Designing a minibinder against ribosomal protein uL10

The site on large ribosomal subunit protein uL10 from Bacillota is a largely helical surface where nonpolar side chains lie among lysines. A binder has to cover the greasy parts while accommodating the charges beside them. All structures and outcomes here come from computational prediction, and none has been tested experimentally.

Target sequence: MNKDILAKKEADVNALAEKMEAASSVVLVEYRGLTVAEVTELRRALREEDVELKVYKNAIARRASEKLGYNDFSEGLVGPNALAFGKDPVAPARVLAKFAKNHENLVLKTGIVDGSMVDTDTIKKLSSLPNKEGMLAKFASCLNAPVIKFAMTIKALAEAKENGTVKAEEVKPAEETAEPAVEAAAE

Starting binder, 66 residues: DSDEYFDEMIEKIIEILRERKKNGINSEEVDKFIKALKKLKSSESPILDWLEAYEAFIKLIEAIQS

Predicted complex (target, then binder):
């Protein structure tokens, strides 16, 4: 075997391993059957979320995955595959899962999120996850009025406090009802 | 800062969940949700811990509605 060819393959493996390790998320997809127009559309959507989609020879990707200890990931490297790399742990899953709903030839296989192997079901769950503030707001809104009052006060202070949103006006405590006429007249 | 808001919100949610648990209804789902919320140390906690908390929330809501 030519020494220059071996050195190039080893360099490609090491470069890919370094790229995979640096990314917050990596998603393995099979793209067989997608048209050039569909791939172009997908790459544009991924670029809007700062996600890079690249095709690697399976032998190179398998070696890089095994070098990092992701042996289950390397088992998915059968057939025509591409890797999506994201700095955001959710962005590749979000874009790819949305695209796959309308394009059955894009098949999500497995991924690595923050250094942990994830299966296809987890990738789909990540794709629909609200942002962290949205999750907290949802938790608060579904559980109890005092927590809802607190969340609305914080949101109003950050976003729309000049609009005069008053959480107390939305709650009817017996004490406030007892004195509303005097305060309303004063306004 | 935002991490203080996250911690305060999480503790308020846990407090409400503990009050709900006193009534004994859906206590398993409540305990799972509290456990997942306690893993969230800051807004920068791993996204998979956030997913676990979100899934525990959904399971609790489903249990309440059944």

The binder's third helix runs along the target from P89 to C142, while its first two helices meet the target's L136, F139 and L143. Each round edits the reference, the best binder so far, which is initially the starting design.

1. I47Y/F57I edits helix 3, where I47 rests on target P89, V90, L126 and L129, and F57 on K138, F139 and C142. Swapped into the reference, the pair is predicted to impair binding severely. Y47 trades target L126 for K132 and hydrogen bonds to D114 and K132. I57 keeps only target F139, perhaps because it lacks the ring's reach.

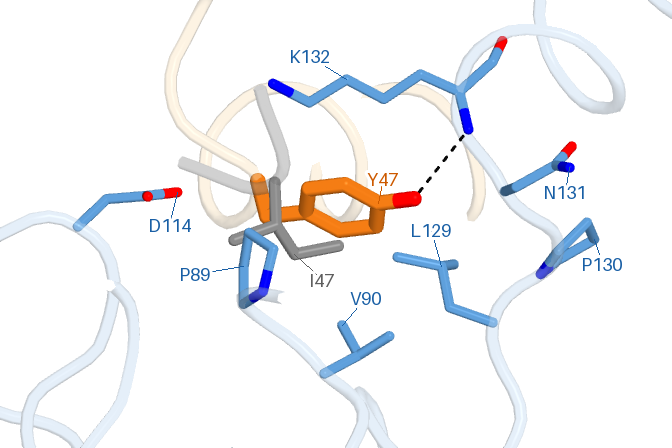
I47Y near target P89, V90, D114 and K132, with the old side chain gray, the new one orange and target residues blue. Throughout, dashed lines are the polar contacts of just the one model drawn; the text follows the consensus of the predictions, so the two can differ.

2. I47Y/L48I pairs the same tyrosine with an edit at L48, which touches target V118 and L126. Should the binder carry both, its predicted affinity holds about steady, and the reference stays. Both positions lose target L126, but Y47 adds K132 and a backbone hydrogen bond to D114, possibly compensating. That makes F57I the likelier culprit in round 1.

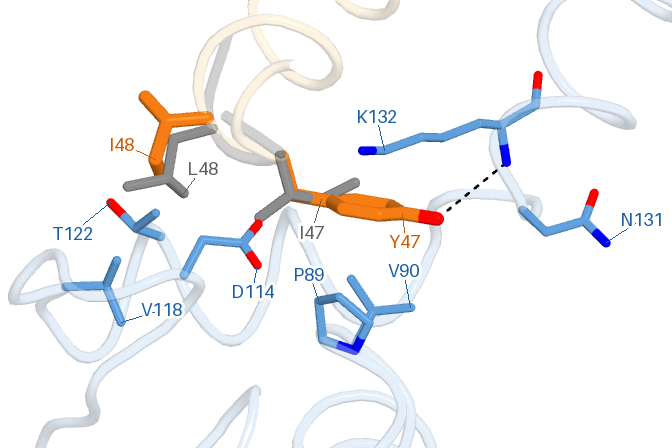
I47Y/L48I beside target P89, V90, D114, V118 and K132.

3. L51Y/F57L replaces L51, lying against target K125, L126 and L129, and the ring at 57. Versus the reference, this variant is predicted to be much the weaker binder. Y51 keeps the same partners, while L57 loses target C142. The lost reach may matter, and tyrosine may fit poorly in a space suited to leucine.

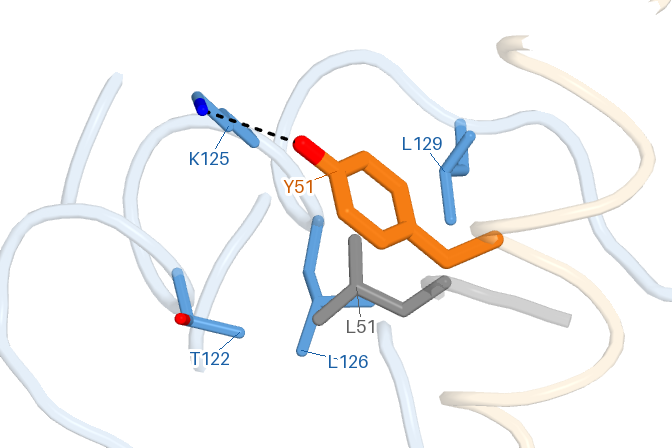
L51Y among target T122, K125, L126 and L129.

4. K12Q/L17K alters helix 1, where K12 has no lasting target contact and L17 touches target L143. The pair greatly weakens the modelled interaction. Neither new residue engages the target, the binder shifts, and its I13 leaves target F139. A charge replacing a nonpolar contact is the probable cause.

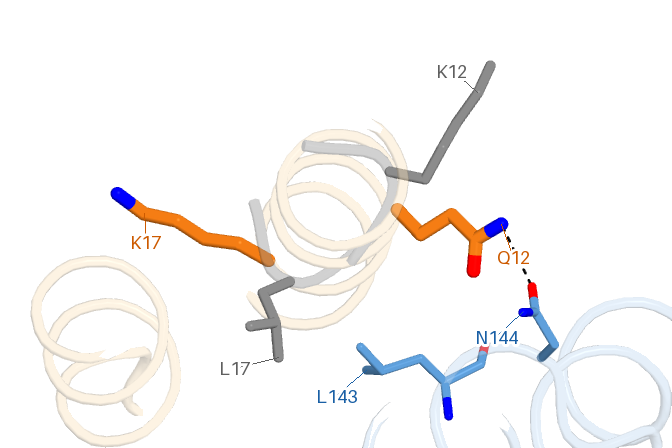
K12Q/L17K near target L143 and N144, with the old binder laid onto the new pose.

5. I13P/L37D changes residues in helices 1 and 2 that both lean on target F139. The variant shows sharply reduced predicted binding. No reliable docked arrangement emerges. Proline disrupts helices and aspartate is costly to bury, so either could undermine the fold as well as the interface.

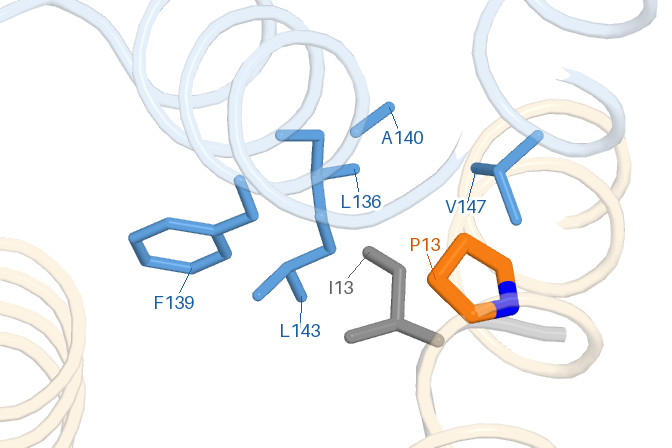
I13P near target L136, F139, A140 and L143, with the variant laid onto the reference pose.

6. E55G/F57L combines the leucine at 57 with an edit at E55, which forms a salt bridge with target K125. In the reference, these edits impair computed binding. G55 loses the bridge and L57 again misses target C142. The drop is smaller than in round 3, suggesting that L51Y costs more than E55G.

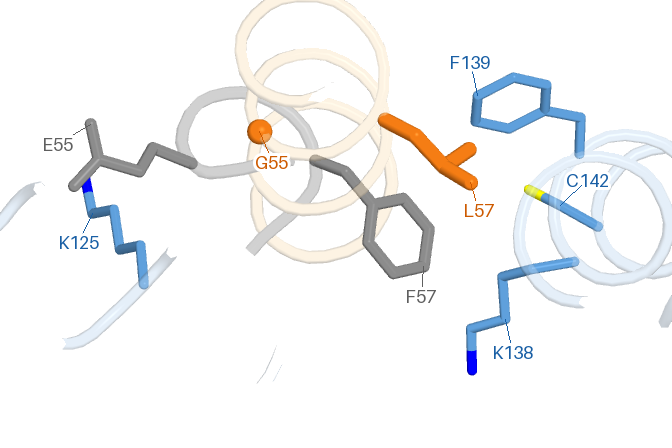
E55G/F57L opposite target K125, K138, F139 and C142.

7. S43E/I47L edits loop residue S43, whose backbone hydrogen bonds to target K132, and I47 in its nonpolar patch. With both, affinity is expected to fall. The hydrogen bond survives and L47 keeps isoleucine's partners, so the contacts do not explain the loss.

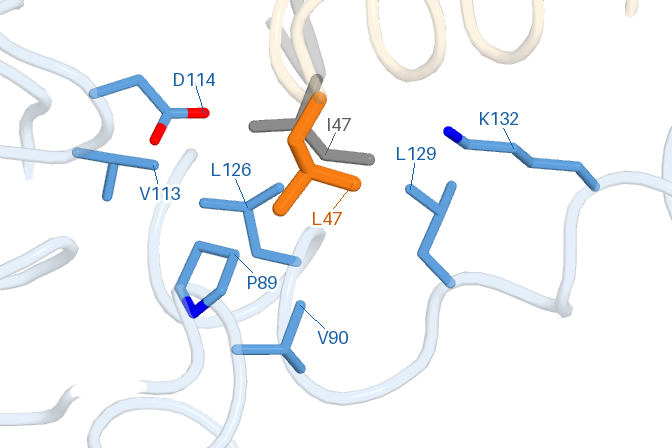
I47L surrounded by target P89, V90, L126 and L129.

8. M9E/R20M acts on helix 1, where M9 touches target L136 and R20 has no stable target partner. The variant is predicted to be the stronger binder and becomes the reference. E9 only grazes target L136 and A140, but M20 reaches target M152, and binder I25 now meets M152 and K155. Extending the nonpolar interface plausibly outweighs the loss at 9, though the edits are not tested separately.

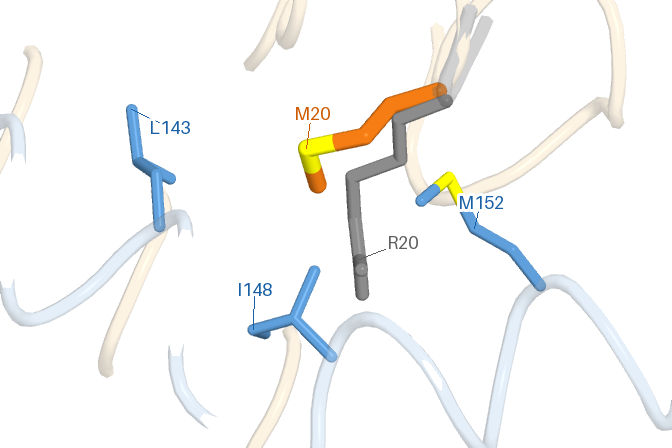
R20M near target L143, I148 and M152, with the old binder laid onto the new pose.

9. P46F/I64Y replaces loop residue P46, which brushes target D114, and helix 3 residue I64, which touches target I148. The pair leaves the predicted interaction essentially alone and is not kept. F46 settles against target D114, Y64 moves to A151, and binder S43 loses its hydrogen bond to K132. Gains and losses may simply cancel.

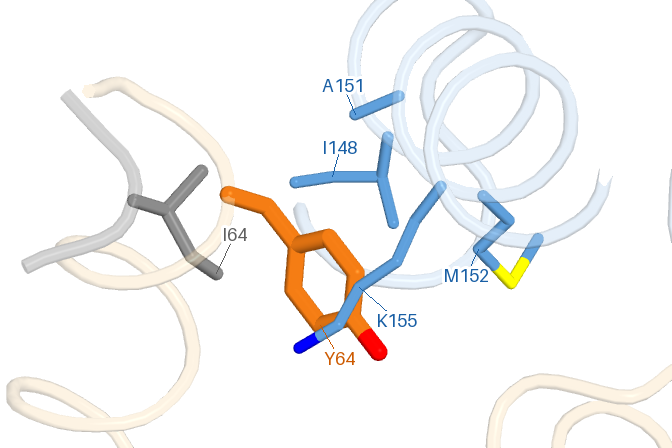
I64Y beside target I148, A151, M152 and K155.

10. L17W/I47N edits L17, on target L143, and I47, which now also has a backbone hydrogen bond to target D114. The variant shows reduced binding in the prediction. W17 retains L143. N47 adds hydrogen bonding to D114 but abandons target V90, L126 and L129, probably a poor trade, although the tryptophan's bulk could also contribute.

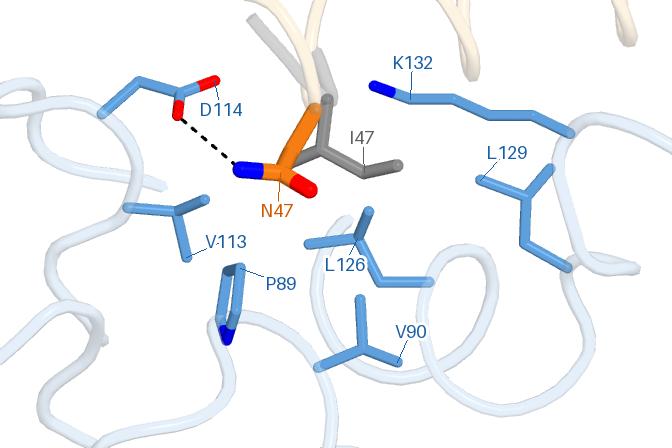
I47N near target P89, V90, D114, L126 and L129.

11. I13L/S27P changes I13, against target F139, and S27, a helix 2 residue with no persistent target contact. Together they boost predicted binding, and this variant becomes the reference. L13 spans target F139, A140 and L143, while binder F57 and Q65 gain target A185 and V182. Leucine's shape may fit better, and P27, still off the interface, could steady the start of its helix, so the credit cannot be divided.

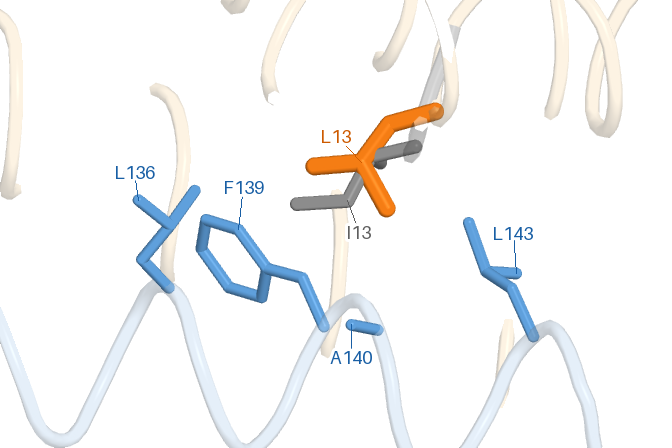
I13L facing target L136, F139, A140 and L143.

12. I47V/F57Y edits I47 in its usual patch and F57, now touching target K138, F139, C142 and A185. A binder carrying both is expected to lose affinity. V47 gives up target V90 and L129, and Y57 gives up A185. Valine seems too short, and the added hydroxyl may be unwelcome.

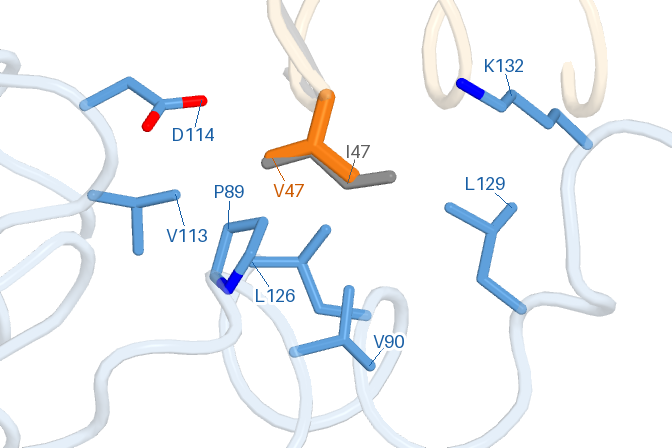
I47V near target P89, V90, D114, L126 and L129.

13. L17A/F57M replaces the leucine on target L143 and the ring on target F139. Against the reference, this is predicted to be a far weaker binder. A17 no longer reaches the target, M57 misses target A185, and binder Q65 leaves V182. Thinner nonpolar packing at both sites is a likely explanation.

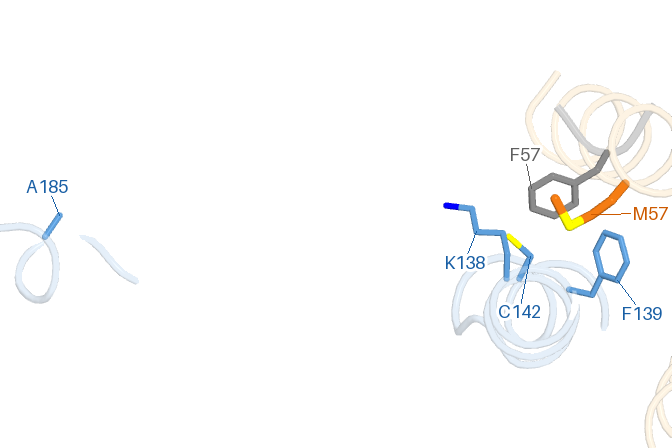
F57M beside target K138, F139, C142 and A185.

14. F33L/F57W edits rings in helices 2 and 3 that both touch target F139. The pair strongly weakens the computed interaction. L33 falls out of contact, W57 loses target A185, and binder L13 loses L143. Leucine may be too small at 33 and tryptophan too large at 57.

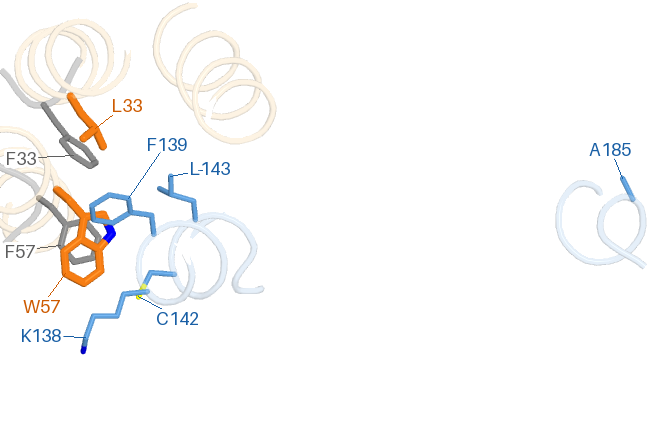
F33L/F57W around target K138, F139, C142, L143 and A185.

15. S45N/L48E changes loop residue S45, whose backbone hydrogen bonds to target K132, and L48, seated on target V113, V118 and L126. The variant shows greatly reduced predicted binding. Its placement on the target becomes uncertain. Forcing a carboxylate into that nonpolar patch is the likelier problem, though the loop edit may add to it.

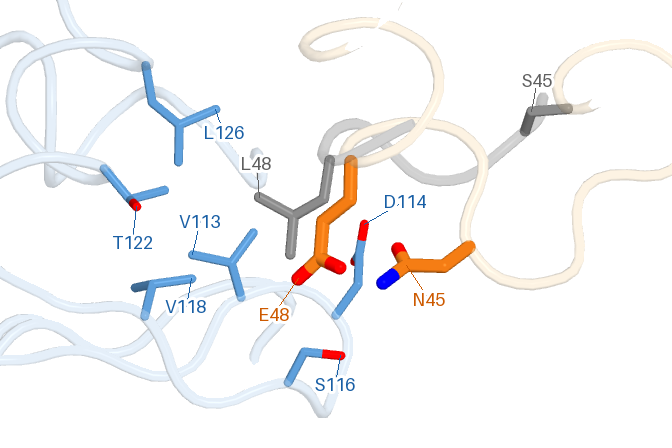
S45N/L48E near target V113, D114, V118 and L126, with the variant laid onto the reference pose.

16. E55R/F57Y replaces the salt-bridge partner of target K125 and the phenylalanine spanning target K138, F139, C142 and A185. Swapped in, the pair is predicted to impair binding heavily. R55 puts a positive charge beside K125, and Y57 again loses A185. The drop exceeds that in round 12, which shares F57Y, consistent with charge repulsion.

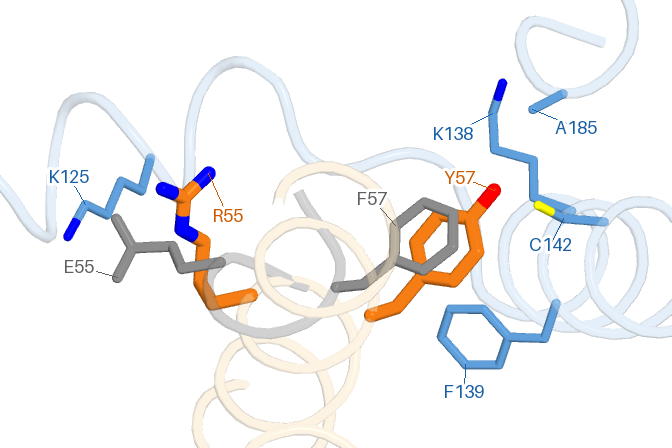
E55R/F57Y opposite target K125, K138, F139, C142 and A185.

The best design is the round 11 reference, carrying M9E/I13L/R20M/S27P. It is predicted to bind far better than the start, with a confidently modelled interface.

Final binder: DSDEYFDEEIEKLIEILREMKKNGINPEEVDKFIKALKKLKSSESPILDWLEAYEAFIKLIEAIQS

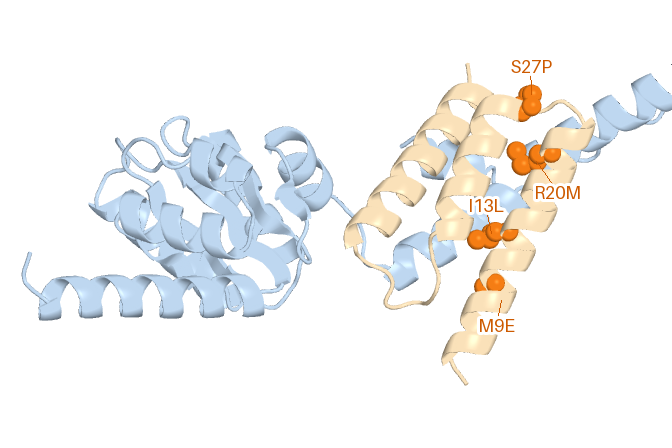
The final complex, with the target pale blue, the binder pale orange and side chains that differ from the start as orange spheres.

The predictions favor a binder that encloses target F139 and L143 in nonpolar side chains: leucines at 13, 17 and 37, and phenylalanines at 33 and 57. Every variant replacing F57 fares worse, though always with a second edit. Along helix 3, they favor I47, L48 and L51 over the target patch around V90, V118, L126 and L129, with tyrosine tolerated at 47 alongside L48I. Binder W50 and Y54, never edited, cover target M135. An acid at 55 suits target K125, and methionine at 20, which ends up on target I148, appears to extend the interface usefully. The changes to avoid are charged or polar groups in the nonpolar patches, shorter side chains that lose their reach, proline in the middle of helix 1, and a positive charge facing target K125.